Designing an antibody Fv against a Desulfuribacillus spore coat protein

The target is a spore coat protein from Desulfuribacillus, possibly one domain of it: MSNMSPMKQMTLSEKDLMYINDELNTELLMVKRYHEAAQQVTDQELQHAFRQACDMHQRHYQTILSHLQGMSQGQMQ

The starting Fv, numbered sequentially along each chain, is: VH: EVQLVESGGGLVQPGGSLRLSCVASGFTFSNNNSNWVRQAPGKGLEWLSYIFLVEDITYYADSVKGRFTISRDNAKNSMYLQMNSLRAEDTAVYYCVRTANQIELGGPNSSLLSWGQGTLVTVSS VL: DIVMTQSPLSLPVTPGEPASISCRSSQSLLEDGYNFLDWYLQKPGQSPQLLIYLASNLASGVPDRFSGSGSGTDFTLKISRVEAEDVGVYYCMQSYYGRTFGQGTRLEIK

Computed backbone of the complex, before any changes:
Amino acid sequence: MSNMSPMKQMTLSEKDLMYINDELNTELLMVKRYHEAAQQVTDQELQHAFRQACDMHQRHYQTILSHLQGMSQGQMQ
Amino acid sequence: EVQLVESGGGLVQPGGSLRLSCVASGFTFSNNNSNWVRQAPGKGLEWLSYIFLVEDITYYADSVKGRFTISRDNAKNSMYLQMNSLRAEDTAVYYCVRTANQIELGGPNSSLLSWGQGTLVTVSS
Amino acid sequence: DIVMTQSPLSLPVTPGEPASISCRSSQSLLEDGYNFLDWYLQKPGQSPQLLIYLASNLASGVPDRFSGSGSGTDFTLKISRVEAEDVGVYYCMQSYYGRTFGQGTRLEIK
């Protein structure tokens, strides 16, 4: 406990916000790419796999966003 | 408190069109995925469509694909279902439904957490 | 589409006695250790409400007399002691690929 830096005290730095924003953008890119891929393929097994991957990234995006919104409402950790 | 209020139901002739609206309070459509579900009188539930919270990534049940279009207007905190080429079998109560997020429910759920009261669409000559 | 088959479709129960509802899917709903199966209750005159998500997790505010079990293609909802407020239609729903509801099971007090 005594060796914790100010950056470890659950205060979001500008650098932390840049990393979180990068992760949100990465997840959204994956959503778009898998959605487009699922619309373009005719093989039903590939279409299913791409839609499932798309759904997984949608859930992950929503989770990160909800966590960030919880931080901005006064519980920055 | 989360509330969803559907409107725009009514009587329409086969082949006609109708636009349903859903206004949200207690949350924003930009924070949760949203769905339309219908229930024909005396029958079970049928999922129809879904829209992702940020982009217009949409999915449709085969029964309505090509005829129905889901959309969202974040400025009005509203979601819509445009229904074209209506048939008698489209007669149902239509529900606006909010998908849970990962903080509300754990795991990789996509559960239908919040439901509106429904609006009745009757397709009849 | 993944077909969801419920049994029984009608379930008369004596108050205080257990009840069990079966749901079977045409394909496995298991992915990465999770079963993508929910249970919903529609009480008379009301909109549906979530009871159980990911096969076995109780939604907030749901009494612990409700439980869900099963994996893959076979799932069960159990009520340990049926109460009058449990009357309604129970639906299973898969969310593994698209979304499909079962036909519903009408639970009634006899």
């Amino acid at each position: 406990m005594s060796n914790m830096s100010p950056m470890k005290q659950m205060t979001l730095s500008e650098k932390d916000l840049m990393y979180i924003n990068d992760e949100l953008n990465t997840e959204l890119l994956m959503v778009k790419r898998y959605h487009e891929a699922a619309q373009q393929v005719t093989d039903q097994e590939l279409q299913h796999a791409f839609r499932q991957a798309c759904d997984m990234h949608q859930r992950h995006y929503q989770t990160i966003l909800s966590h960030l919104q919880g931080m901005s409402q006064g519980q920055m950790q | 408190e989360v509330q969803l209020v559907e409107s725009g139901g009514g009587l329409v002739q086969p082949g006609g069109s109708l636009r349903l609206s859903c206004v949200a309070s207690g949350f924003t459509f930009s924070n949760n995925n949203s769905n339309w579900v219908r229930q024909a009188p005396g029958k079970g539930l049928e999922w129809l469509s879904y829209i992702f919270l940020v982009e217009d990534i949409t999915y449709y049940a085969d029964s309505v694909k090509g005829r129905f279009t889901i959309s969202r207007d974040n400025a009005k905190n509203s979601m819509y279902l445009q229904m074209n080429s209506l048939r008698a079998e489209d007669t149902a109560v239509y529900y606006c439904v909010r998908t849970a997020n990962q903080i509300e429910l754990g795991g990789p759920n996509s559960s239908l957490l919040s439901w509106g009261q429904g609006t009745l669409v009757t397709v009849s000559s | 589409d993944i077909v969801m088959t419920q049994s029984p479709l009608s379930l008369p129960v004596t108050p205080g006695e257990p009840a069990s509802i079966s749901c079977r899917s045409s394909q496995s709903l298991l992915e990465d250790g999770y079963n993508f199966l929910d249970w919903y209750l529609q009480k008379p005159g009301q909109s549906p409400q979530l009871l159980i998500y990911l096969a076995s997790n109780l939604a907030s505010g749901v009494p612990d007399r409700f439980s869900g079990s099963g994996s893959g293609t076979d799932f069960t909802l159990k009520i340990s002691r049926v109460e009058a407020e449990d009357v309604g239609v129970y639906y299973c729903m898969q969310s593994y690929y698209g979304r499909t509801f079962g036909q519903g099971t009408r639970l009634e007090i006899k």

All structures and effects on binding described here are computed predictions, not laboratory measurements.

Would heavy-chain Tyr50Gly/Phe52Leu/Pro108Arg be a step backward for this binder?

Prediction: Yes, binding worsens. The design removes aromatic rings from CDR-H2 and adds a charge to CDR-H3. Neither it nor the starting Fv has a reliable pose, so contacts cannot explain the difference. The start remains the incumbent, the best design so far.

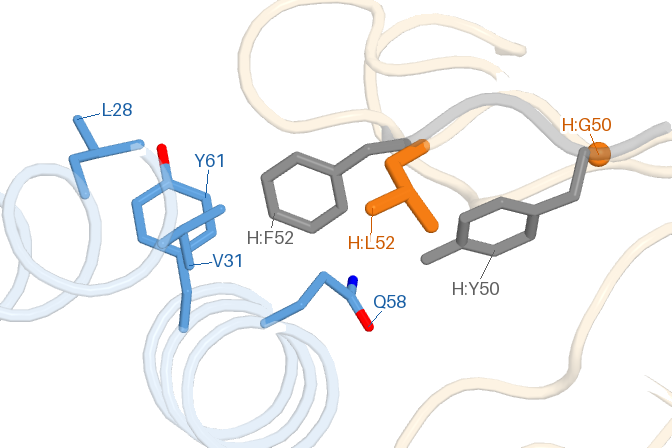
Heavy-chain Tyr50Gly/Phe52Leu near target Val31, Gln58 and Tyr61, with old side chains gray, new ones orange and target residues blue. Dashes in these pictures mark polar contacts in a single prediction; the text counts only contacts that most of the models share.

Does heavy-chain Thr28Asn/Gln102Asn with light-chain Asp32Glu damage binding?

Prediction: It doesn't; binding improves greatly. A defined pose emerges, in which heavy-chain Asn28 hydrogen-bonds to target Gln69, and heavy-chain Asn102 to target Thr63 and the Arg59 backbone. Light-chain Glu32 makes no lasting contact. The short amides plausibly suit this polar surface, though no substitution can be credited alone. This design becomes the incumbent.

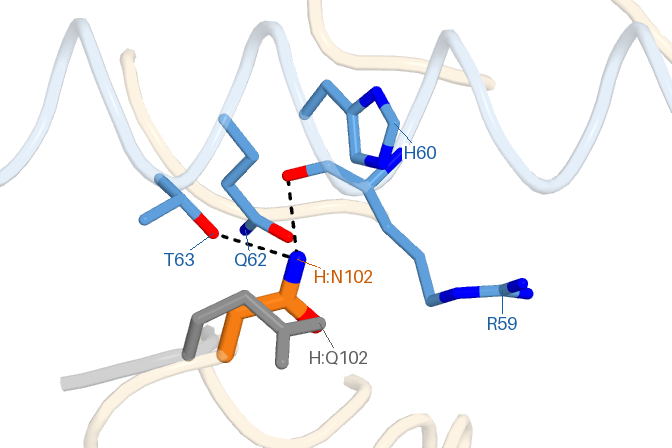
Heavy-chain Gln102Asn beside target Arg59, Gln62 and Thr63.

Relative to the incumbent, is heavy-chain Asn101Leu/Pro108Thr a tighter or a looser binder?

Prediction: Much looser, and the pose becomes uncertain. In the incumbent, Asn101 hydrogen-bonds to target Ser66 and Pro108 rests against target Arg59. Leucine's side chain cannot make that bond, and losing proline may loosen CDR-H3.

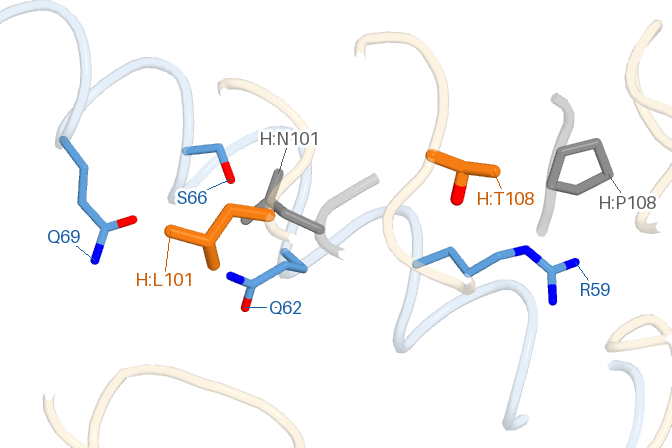
Heavy-chain Asn101Leu/Pro108Thr with target Arg59, Gln62 and Ser66.

What happens to affinity when heavy-chain Asn31Tyr and light-chain Tyr97Glu are introduced?

Prediction: Affinity falls sharply, leaving no dependable pose. Asn31 normally hydrogen-bonds to target Ser66 and, through its backbone, Gln62, while lying against Leu65 and Gln69. Tyrosine may be too bulky there. Glutamate, meanwhile, removes the light-chain ring that leans on target His48 and Arg51.

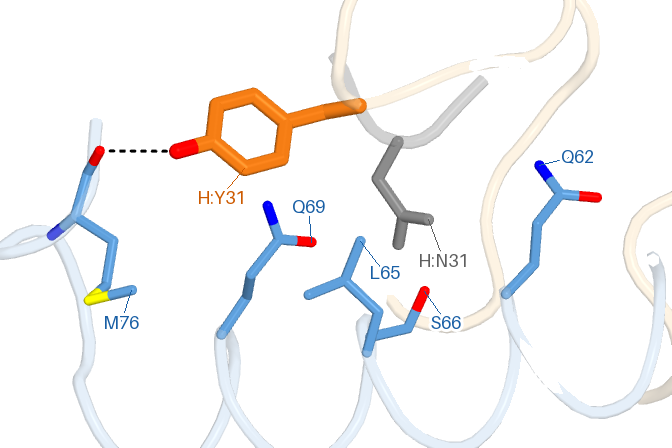
Heavy-chain Asn31Tyr among target Gln62, Leu65, Ser66 and Gln69.

Would heavy-chain Ser30Phe/Asn101Arg set the binder back?

Prediction: Yes, binding worsens greatly, and the Fv cannot be placed with confidence. Ser30 has no stable contact to lose, whereas Asn101 bonds to target Ser66. Losing that bond, or crowding from either larger residue, could be responsible.

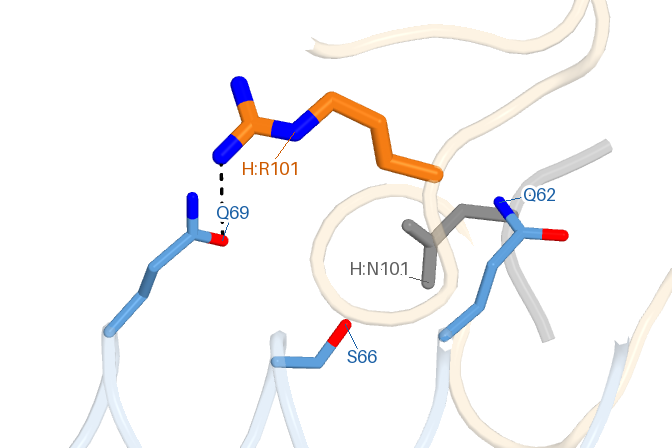
Heavy-chain Asn101Arg near target Gln62, Ser66 and Gln69.

Does heavy-chain Asn31Asp/Tyr50Phe harm binding?

Prediction: It does; binding suffers badly. Asp31 merely grazes target Gln69, without asparagine's bonds to target Gln62 and Ser66. Phe50, lacking a hydroxyl, loses the hydrogen bond and most of the packing with target Gln58. Other contacts with target His35, Arg59 and Gln69 vanish too, although light-chain Tyr97 now meets target Gln52. Even conservative substitutions can apparently unravel a polar network.

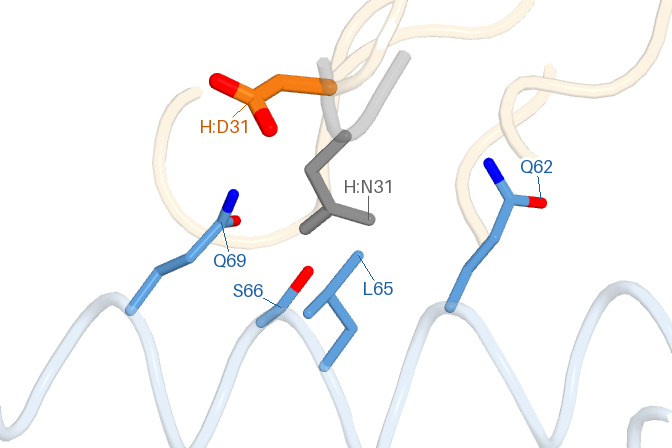
Heavy-chain Asn31Asp with target Gln62, Leu65, Ser66 and Gln69.

Is the design with heavy-chain Phe52Ile and light-chain Tyr96Trp tighter or looser than the incumbent?

Prediction: Far looser, with no trustworthy pose. Phe52 sits against target Gln58 and Tyr61, a fit that branched isoleucine may not reproduce. Tyr96 packs and hydrogen-bonds with target His48, and tryptophan is larger and lacks its hydroxyl.

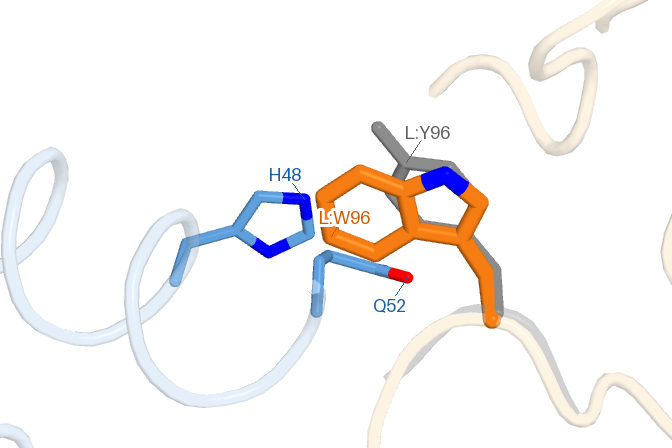
Light-chain Tyr96Trp, laid onto the incumbent's pose, beside target His48 and Gln52.

How does affinity respond to heavy-chain Ser110Lys with light-chain Tyr96Asn?

Prediction: Affinity rises. Where serine has no steady partner, the long, positive Lys110 reaches target Asp55 and forms a salt bridge. Asn96 gives up target His48 but keeps the backbone bond to target Gln52 and adds a side-chain bond there. These gains seem to outweigh the losses, which include heavy-chain Asn102's bond to the target Arg59 backbone. Both substitutions are carried forward.

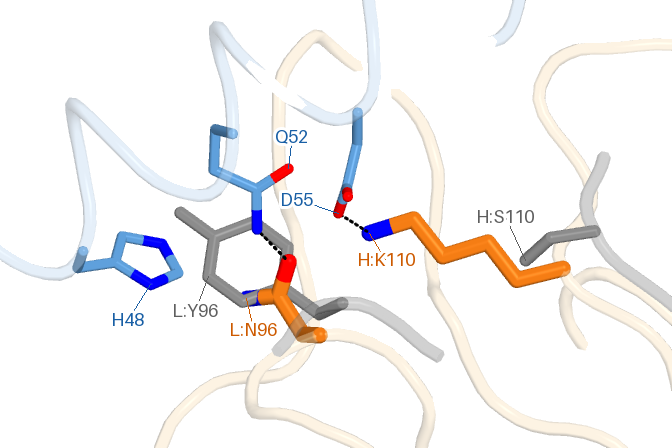
Heavy-chain Ser110Lys and light-chain Tyr96Asn with target His48, Gln52 and Asp55.

Would heavy-chain Asn32Leu/Glu55Pro be a step backward?

Prediction: Yes, binding worsens. Heavy-chain position 32 only brushes target Gln62 either way. Proline, however, forfeits Glu55's salt bridge to target Lys32 and its packing against target Leu28. New contacts with target Gln52 and Gln62 apparently do not compensate.

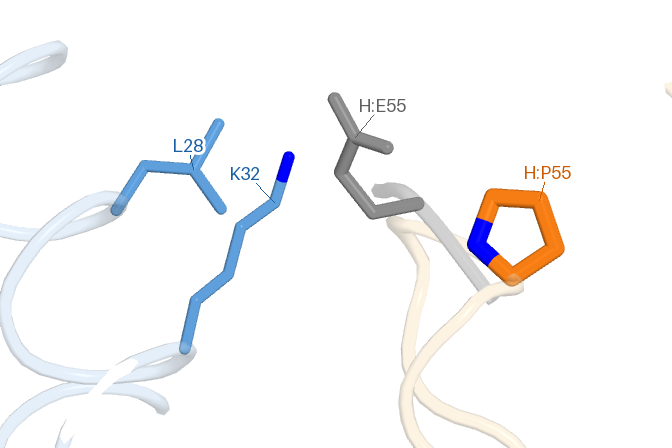
Heavy-chain Glu55Pro near target Leu28 and Lys32.

Does heavy-chain Tyr59Trp with light-chain Asn96Tyr damage binding?

Prediction: It does; binding suffers. Trp59 lies against target Arg51, abandoning tyrosine's packing with target His35 and hydrogen bond to target Gln58. The light-chain reversal regains target His48 but loses the side-chain bond to target Gln52. Either exchange could be costly.

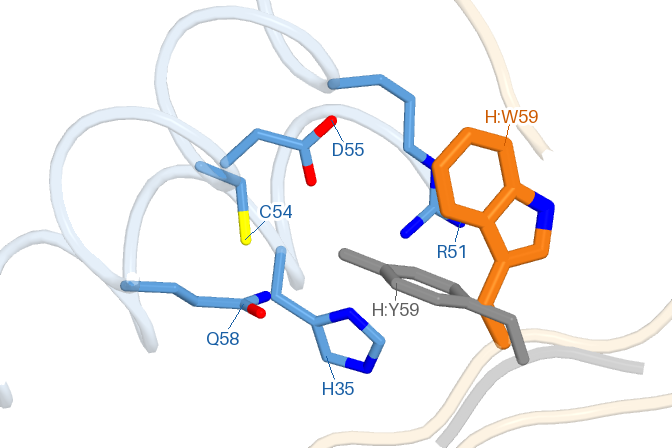
Heavy-chain Tyr59Trp among target His35, Arg51 and Gln58.

Does heavy-chain Phe52Asp/Leu53Glu bind more tightly or more loosely than the incumbent?

Prediction: Much more loosely, without a settled pose. Both original side chains cover target Tyr61, and burying neighboring negative charges against that ring is probably unfavorable.

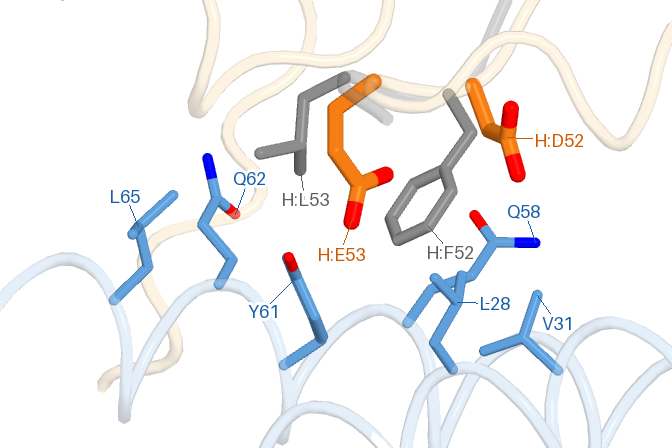
Heavy-chain Phe52Asp/Leu53Glu, laid onto the incumbent's pose, near target Val31, Gln58, Tyr61 and Gln62.

What happens to affinity with heavy-chain Asn101Thr and light-chain Ala59Leu?

Prediction: Affinity holds about steady, and the incumbent stays. Thr101 packs against target Gln62, while light-chain position 59 remains without a partner. In this incumbent Asn101 only skims target Gln62 and no longer bonds to Ser66, which, along with threonine's small size, may explain the tolerance.

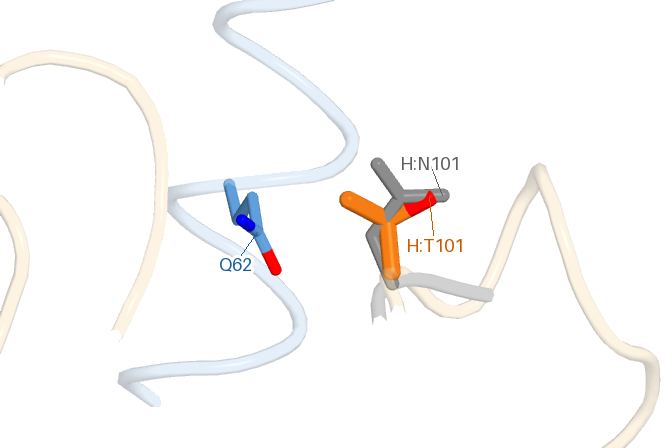
Heavy-chain Asn101Thr beside target Gln62.

Would heavy-chain Tyr50Lys/Phe52Leu be a setback?

Prediction: Yes, binding worsens. Lys50 loses tyrosine's hold on target Gln58. Leu52 still touches that glutamine but not target Val31 or Tyr61. Nearby contacts rearrange, seemingly without making up for the rings.

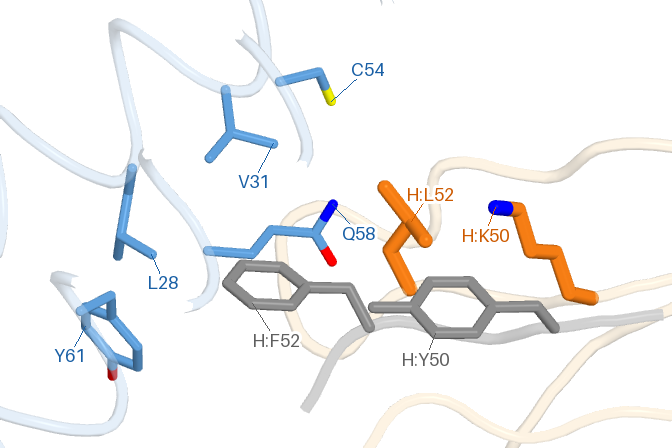
Heavy-chain Tyr50Lys/Phe52Leu with target Val31, Gln58 and Tyr61.

Does heavy-chain Phe52Val/Asn102Glu impair binding?

Prediction: It does, severely. Glu102 gains a salt bridge to target Arg59, but the small Val52 misses target Val31 and Tyr61. The pose shifts, and heavy-chain Tyr50 and Tyr59 lose their hydrogen bonds to target Gln58. A new charge pair does not appear to offset a disturbed core.

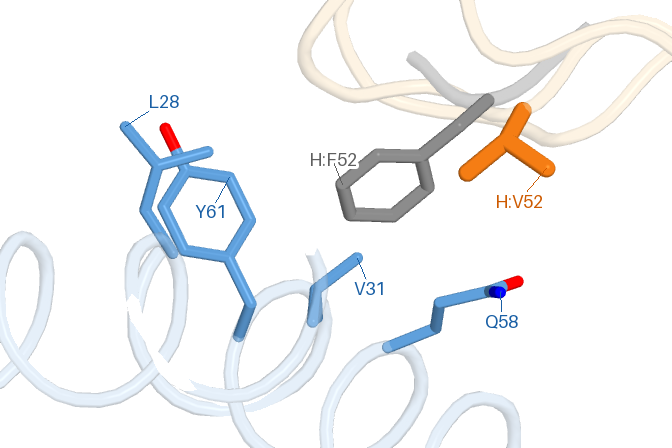
Heavy-chain Phe52Val near target Val31, Gln58 and Tyr61.

Relative to the incumbent, is heavy-chain Asn32Thr/Ser34Met tighter or looser?

Prediction: Tighter, and this design becomes the incumbent. The contacts do not explain why: Thr32 grazes target Gln62 just as asparagine does, and position 34 has no consistent target contact before or after. Better support for CDR-H1 is one possibility.

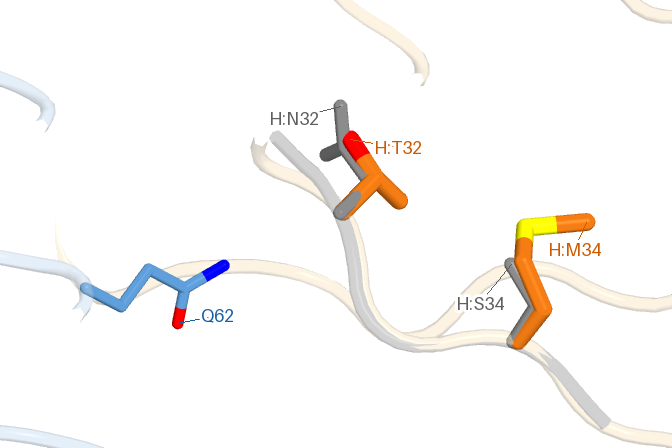
Heavy-chain Asn32Thr/Ser34Met with target Gln62.

What becomes of affinity with heavy-chain Ile57Ala and light-chain Tyr97Leu?

Prediction: Affinity falls. Ile57 spans target Val31, Lys32 and His35, whereas alanine reaches only His35. Light-chain position 97 swaps target His48 for Arg51, and heavy-chain Tyr59 loses its bond to target Gln58. Reduced packing is a likely cause.

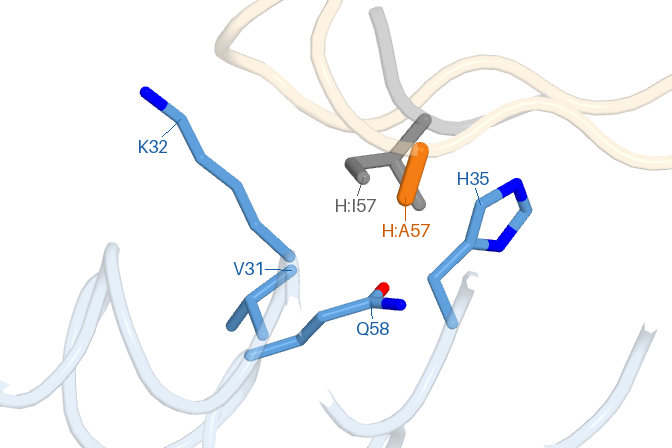
Heavy-chain Ile57Ala among target Val31, Lys32 and His35.

Would heavy-chain Ile103Lys/Lys110Arg be a step backward?

Prediction: No, more like standing still, so the incumbent stays. Arg110 keeps the salt bridge to target Asp55 and trades packing there for a hydrogen bond to target Gln52. Position 103 has only glancing contact with target Ser66 in both designs.

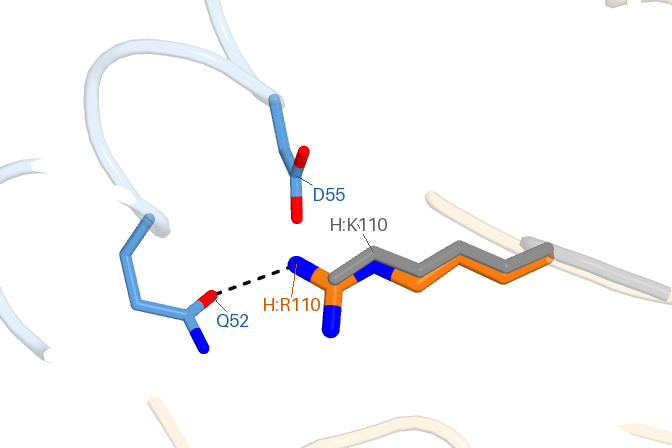
Heavy-chain Lys110Arg beside target Gln52 and Asp55.

The best design overall, predicted to bind far better than the start and with a confident interface, carries heavy-chain Thr28Asn/Asn32Thr/Ser34Met/Gln102Asn/Ser110Lys and light-chain Asp32Glu/Tyr96Asn: VH: EVQLVESGGGLVQPGGSLRLSCVASGFNFSNTNMNWVRQAPGKGLEWLSYIFLVEDITYYADSVKGRFTISRDNAKNSMYLQMNSLRAEDTAVYYCVRTANNIELGGPNKSLLSWGQGTLVTVSS VL: DIVMTQSPLSLPVTPGEPASISCRSSQSLLEEGYNFLDWYLQKPGQSPQLLIYLASNLASGVPDRFSGSGSGTDFTLKISRVEAEDVGVYYCMQSNYGRTFGQGTRLEIK

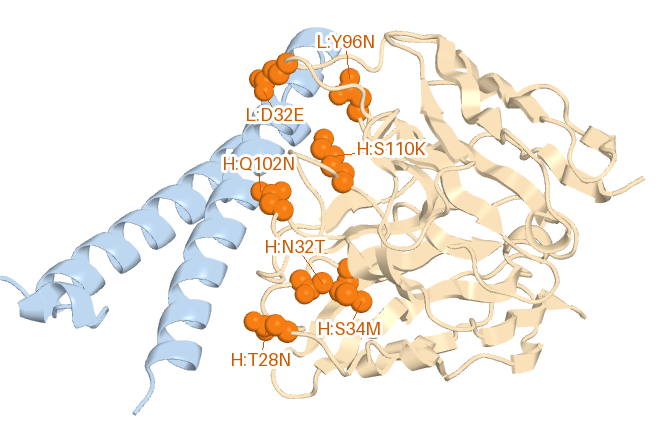
The final complex, with the target pale blue, the binder pale orange and side chains that differ from the start as orange spheres.

Against this helical surface, the predictions favor an aromatic and hydrophobic CDR-H2. Heavy-chain Phe52, Leu53 and Val54 gather around target Tyr61, and heavy-chain Ile57 covers target Val31, Lys32 and His35. Heavy-chain Tyr50 and Tyr59 offer both rings for packing and hydroxyls for target Gln58.

Around that core, they favor short amides: heavy-chain Asn28 for target Gln69, heavy-chain Asn31 for target Gln62, Ser66 and Gln69, heavy-chain Asn102 for target Thr63, and light-chain Asn96 for target Gln52. Light-chain Glu31 and Tyr97 engage target His48. Complementary charges complete the site, with lysine or arginine at heavy-chain 110 facing target Asp55 and a CDR-H2 acid, Asp56 in the final model, facing target Lys32. Heavy-chain Thr32 and Met34 are favored as a pair, for reasons that remain unclear.

The predictions disfavor designs that shrink or charge the hydrophobic core, remove its tyrosine hydroxyls, replace heavy-chain Asn31 or put a large residue at heavy-chain 101. Every design that replaces heavy-chain Phe52 fares worse, though these substitutions always come in combination, so each position's share remains an inference.